# Minibinder variants against a Leptospira sensory transduction regulator

The target is a bacterial sensory transduction regulator from Leptospira.

Target sequence: MSAQSPKGKESESASKSATLHHKVEKNLIKKLLVELGYQIISDEDKLLIVSYQDFRVGLVSGNDTSIQFYSSFNTDKKNKMELANKWNQKMRYSRSYMDAEGRLVLESDFDYSGGVSEEAIKEFLQKFQILNSQFSTLLILAE

Starting binder sequence: SDRFDDVALKIAAAALEAKAAGDREDGYRRVREIIKDLRPDMDDDELQELAERLADKFLNIEQ

Every structure here is computed, and every outcome comes from comparing predicted interfaces rather than from measurement.

## 1. L54K

The first design replaces Leu54, in the binder's third helix, with lysine. The starting binder has no reliable placement on the target, so the leucine has no assignable partners. Predicted affinity falls, and the start remains the incumbent. The lysine variant is also poorly placed, leaving no contacts to explain the loss.

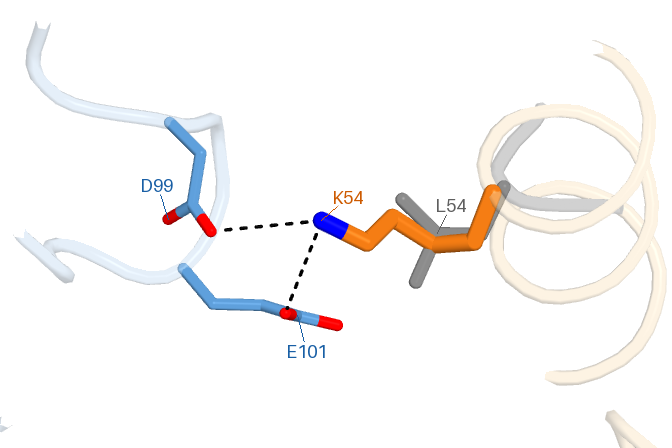
L54K near target Asp99 and Glu101, with the earlier binder overlaid on the new pose, the old side chain in gray, the new one in orange and target residues in blue. Here and below, any dashes link polar atoms that lie close in one sampled model; some don't hold up in repeat predictions, and the text doesn't count them.

## 2. D6W

Binder Asp6, in the first helix and without defined contacts, becomes tryptophan. The mutation is predicted to impair binding and is dropped. It trades a negative charge for a bulky ring, but with the pose still uncertain we cannot tell which change matters.

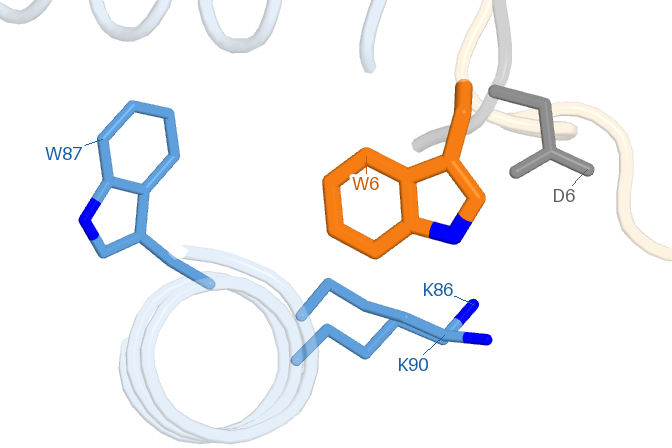
D6W with target Lys86, Trp87 and Lys90.

## 3. L54T

Binder Leu54, its partners still unknown, now becomes the smaller, more polar threonine. Predicted affinity falls relative to the start. No dependable pose emerges, though a beta-branched residue generally suits a helix less well than leucine, which may contribute.

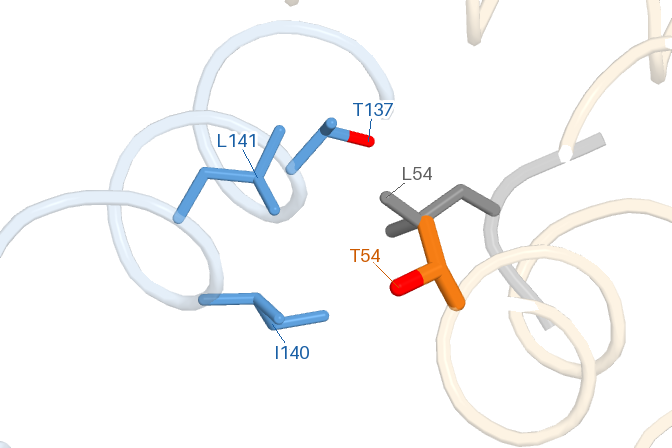
L54T with target Thr137, Ile140 and Leu141.

## 4. A8E

Glutamate replaces Ala8 in the binder's first helix, where no contacts can yet be assigned. This is predicted to impair binding, so alanine stays. The complex remains ill defined, and a lack of room for the longer, charged side chain is only a guess.

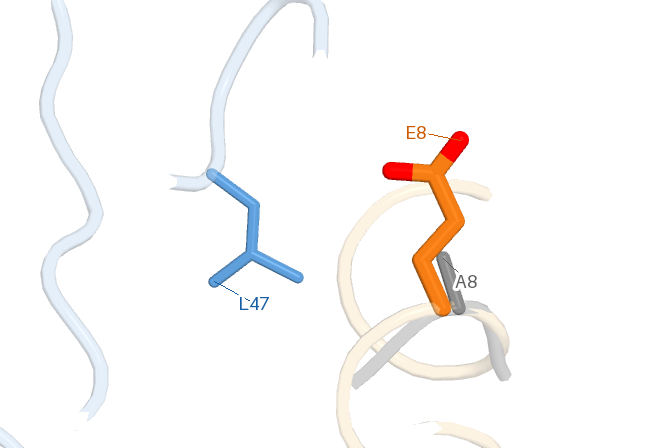
A8E near target Leu47, with the earlier binder overlaid on the new pose.

## 5. K57W

In the binder's third helix, Lys57 has no established partner and is changed to tryptophan. The result is a fall in predicted affinity. A flexible, charged side chain has become a rigid aromatic one, but the uncertain docking offers no structural explanation.

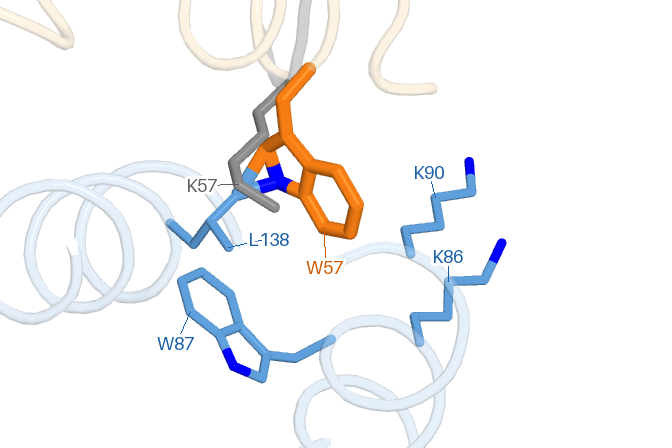
K57W with target Lys86, Trp87, Lys90 and Leu138, the earlier binder superimposed on the new pose.

## 6. F58N

The neighbouring binder residue, Phe58, likewise without assigned contacts, becomes asparagine. Against the incumbent, predicted affinity falls. Losing a large hydrophobic surface could be responsible, although the variant has no trustworthy pose in which to check that.

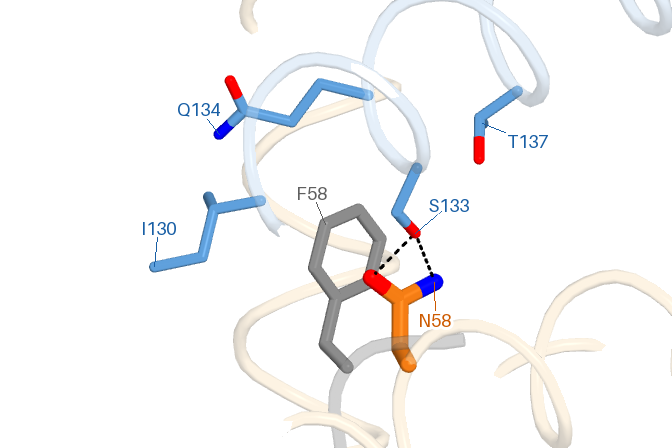
F58N with target Ile130, Ser133, Gln134 and Thr137.

## 7. L50Y

Tyrosine takes the place of Leu50, an earlier residue of the binder's third helix whose partners are undefined. The design is predicted to impair binding and is set aside. Its placement is unresolved too, so contacts cannot say why the larger ring fares worse.

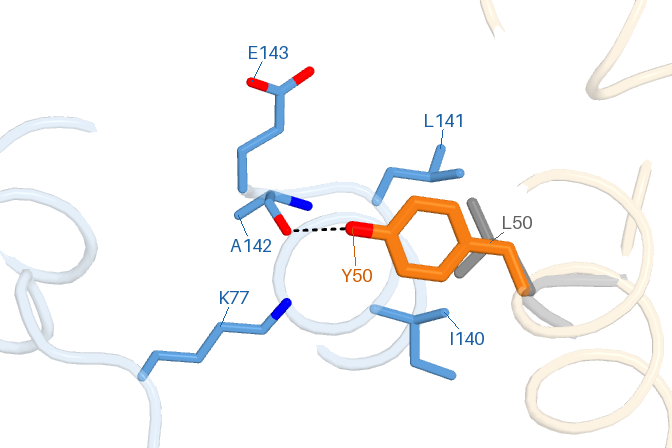
L50Y with target Lys77 and Ile140 through Glu143, the earlier binder superimposed on the new pose.

## 8. F58L

Binder Phe58, still without known partners, becomes leucine, which keeps the hydrophobic character but loses the ring. Predicted affinity falls, and the start remains the incumbent. The pose stays uncertain, but together with F58N this suggests that the size or shape of phenylalanine matters.

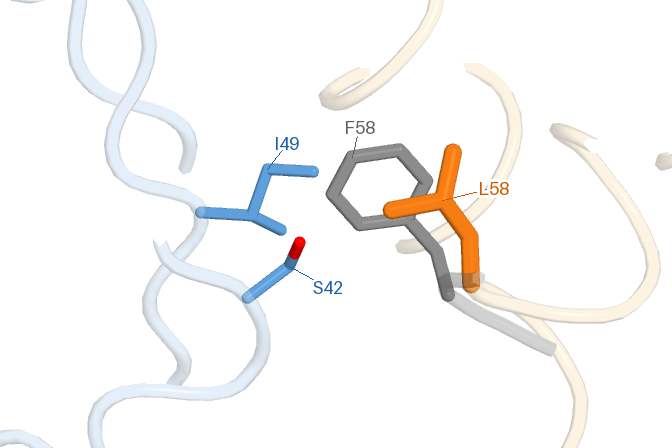
F58L near target Ser42 and Ile49, with the earlier binder overlaid on the new pose.

## 9. V7A

Val7, in the binder's first helix and with no assignable contacts, is trimmed to alanine. Predicted affinity rises, and this design becomes the incumbent.

The binder now adopts a defined pose, in which Ala7 just grazes target Leu141. So slight a contact is unlikely to supply the gain itself. More plausibly, removing valine's branch relieves crowding, or alanine's strong helical preference steadies the first helix.

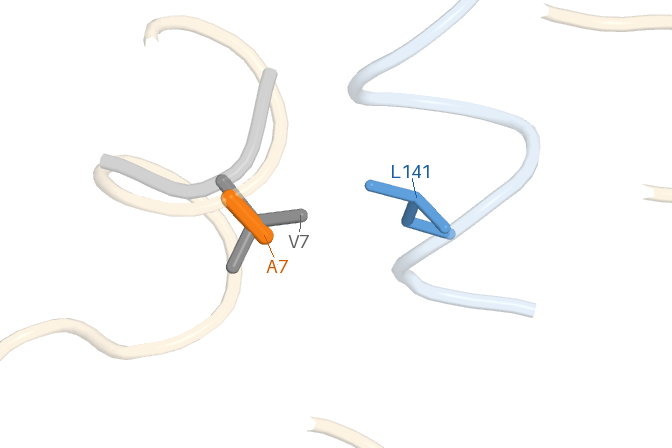
V7A beside target Leu141.

## 10. A7L

Binder Ala7, in glancing contact with target Leu141, is enlarged to leucine. Predicted affinity falls sharply, so alanine is kept. The defined pose is lost. Leucine is a good helix former, yet both it and valine trail alanine, which points to limited space as the likelier constraint.

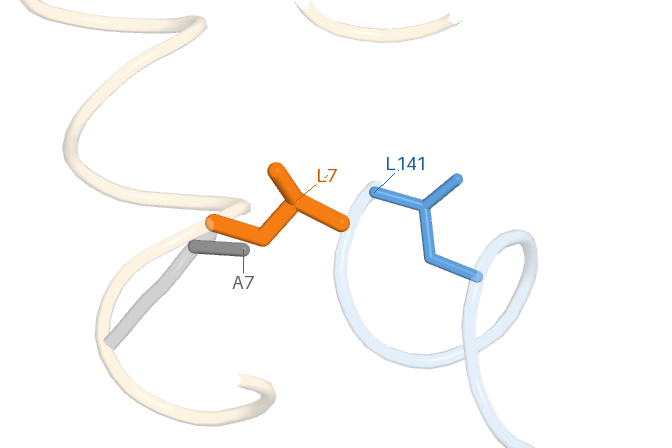
A7L beside target Leu141.

## 11. L50A

In the V7A incumbent, binder Leu50 only brushes target Ile140, and this design shortens it to alanine. The mutation is predicted to impair binding severely. The binder no longer docks reliably, which is more than that light contact can explain. Leu50 may support the binder's own helical packing, with alanine too small for the job and the earlier tyrosine too bulky or polar.

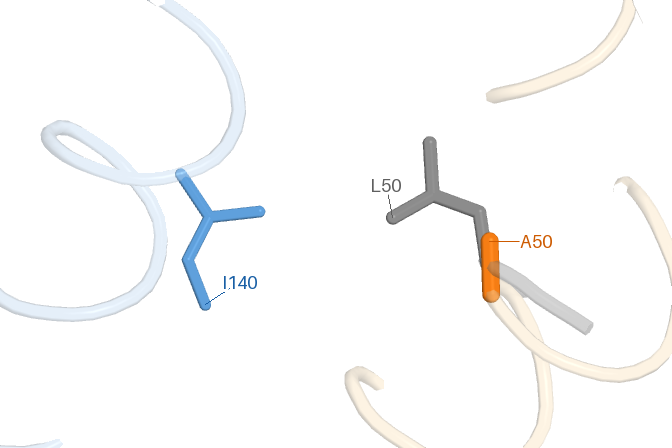
L50A beside target Ile140.

## 12. L54T

Threonine replaces binder Leu54 again, this time in the V7A background, where the leucine nestles against target Thr137, Ile140 and Leu141. Predicted affinity falls steeply. The placement becomes uncertain, probably because threonine cannot cover this largely hydrophobic patch of target helix. The earlier losses with lysine and threonine fit the same need for a substantial nonpolar side chain.

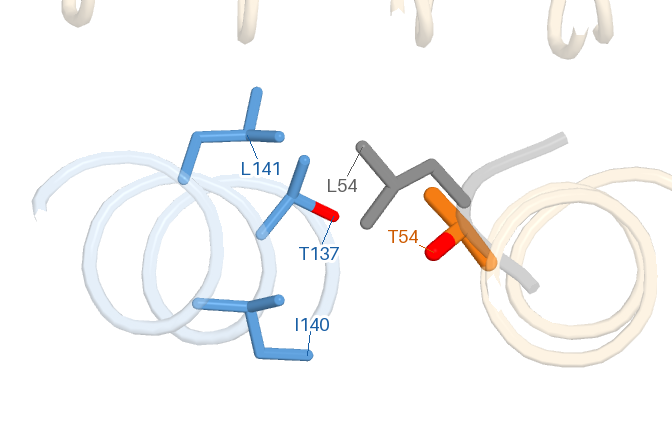
L54T in the V7A background, with target Thr137, Ile140 and Leu141.

## 13. F58T

Binder Phe58, whose ring lies against target Ser133 and Gln134 in the incumbent, becomes threonine. A large fall in predicted affinity follows, and the pose is no longer dependable. Although these target residues are polar, they can still offer a surface for a broad, flat ring. Asparagine, leucine and threonine may all be too small or unsuitably shaped to cover it.

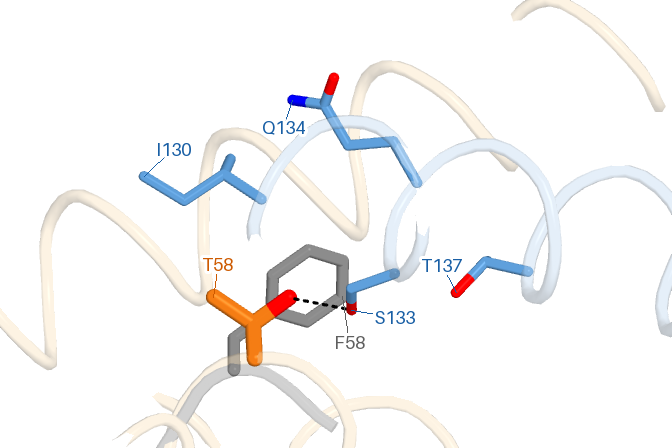
F58T with target Ile130, Ser133, Gln134 and Thr137.

## 14. R39K

Arg39, in a binder loop, donates a hydrogen bond to the backbone of target Leu141 and is exchanged for lysine. Predicted affinity is essentially unchanged, and the incumbent keeps arginine. Lysine bonds to the same residue's backbone, so either long, positively charged donor appears to serve.

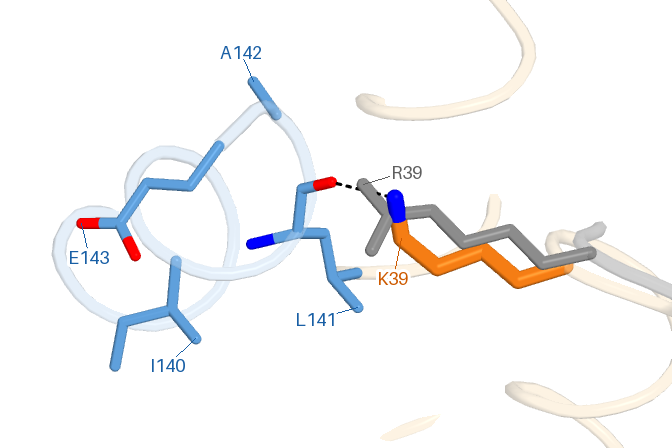
R39K with target Ile140, Leu141, Ala142 and Glu143.

## 15. A8F

Binder Ala8 sits against target Leu138, and this design swaps it for phenylalanine. The change is predicted to impair binding greatly. No reliable pose survives. The alanine's methyl group probably fills the available space where the helices meet, so a ring would wedge them apart; the loss with glutamate is consistent with this.

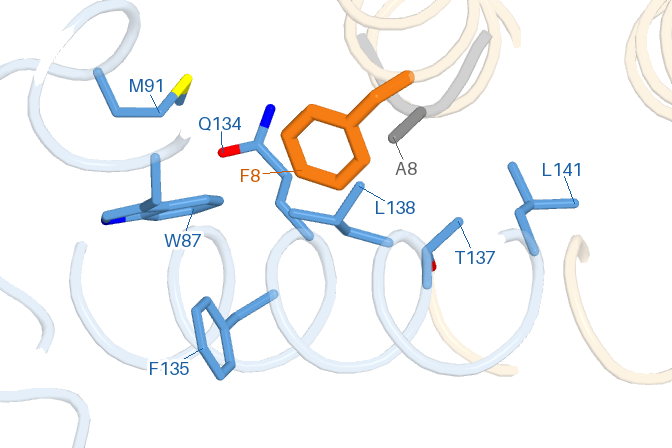
A8F overlaid on the incumbent's pose, with target residues including Trp87, Met91, Gln134 and Leu138.

## 16. D5L

Asp5, in the binder's first helix, rests against target Lys86 and Lys90 and is replaced by leucine. Predicted affinity rises sharply, making V7A+D5L the incumbent.

Leu5 keeps contact with target Lys90 and trades Lys86 for Trp87 and Leu138. Elsewhere, binder Leu9 now meets target Gln134, and binder Ile11 meets target Leu141. An aspartate near lysines looks sensible, but leucine can bury itself against the tryptophan ring and neighbouring hydrocarbon, and that seems to seat the first helix more fully.

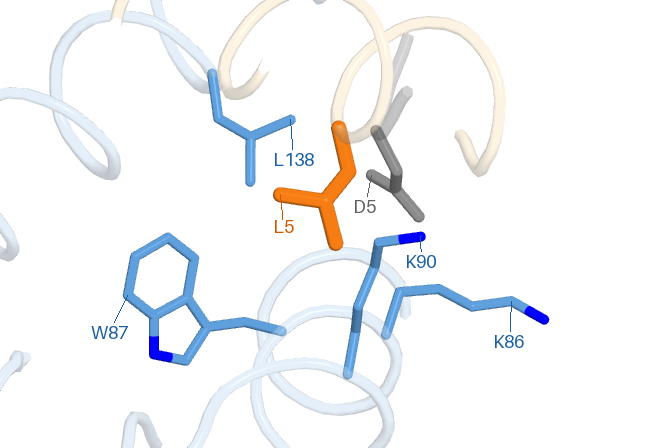
D5L with target Lys86, Trp87, Lys90 and Leu138.

## 17. E62K

Glu62, in the binder's C-terminal loop, skims target Glu35, Leu36 and Gly37; lysine reverses its charge. Predicted affinity holds about level, and the mutation is not carried forward. Lys62 lies against target Leu36 and Gly37, and the lack of an effect suggests that charge matters little here.

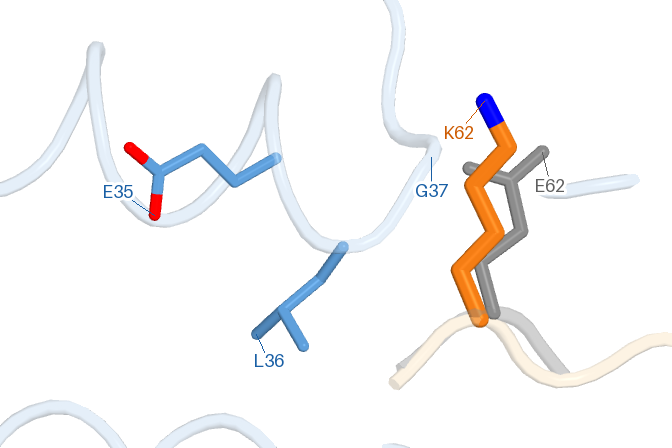
E62K with target Glu35, Leu36 and Gly37.

## What the predictions favor

The best design overall is V7A+D5L, with predicted affinity far above that of the start.

Final binder sequence: SDRFLDAALKIAAAALEAKAAGDREDGYRRVREIIKDLRPDMDDDELQELAERLADKFLNIEQ

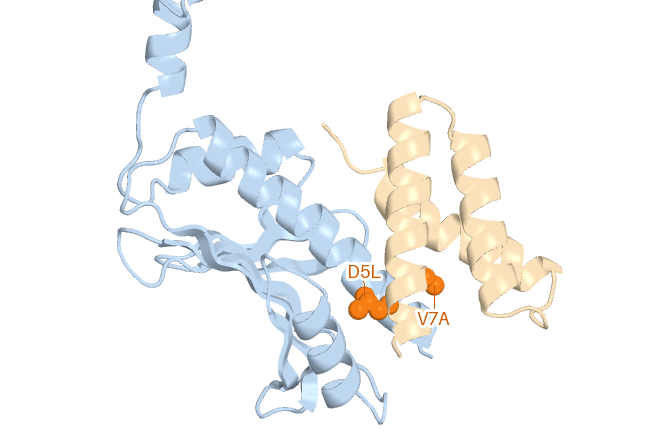
The final complex, with the target in pale blue, the binder in pale orange and the V7A+D5L side chains as orange spheres.

The predictions favor a mostly hydrophobic binder face laid along the target helix that spans Ile130 to Ala142, reaching across to target Trp87 and Met91. On the binder's first helix, that means leucine at position 5, against target Trp87 and Leu138, and small alanines at positions 7 and 8. Binder Phe4, Leu9, Ile11, Ala12 and Leu16 extend the modelled surface, though none is tested by mutation. On the third helix, the preference is for leucine at 54 over target Thr137, Ile140 and Leu141, phenylalanine at 58 over target Ser133 and Gln134, and leucine at 50, perhaps as internal support.

Polar contacts border this face in the final model. Binder Asp2 and Asp6 form salt bridges with target Lys86 and Lys90 respectively, while binder Lys57 hydrogen bonds with target Ser133 and Ser136. These roles may explain why tryptophan is disfavored at positions 6 and 57. At binder position 39, either arginine or lysine can reach the target backbone, and position 62 tolerates either charge.

The changes to avoid, on these predictions, are added bulk at binder positions 7 and 8, smaller or polar replacements at 50, 54 and 58, and an aspartate at position 5, where leucine can reach the hydrophobic surface beside the target's lysines.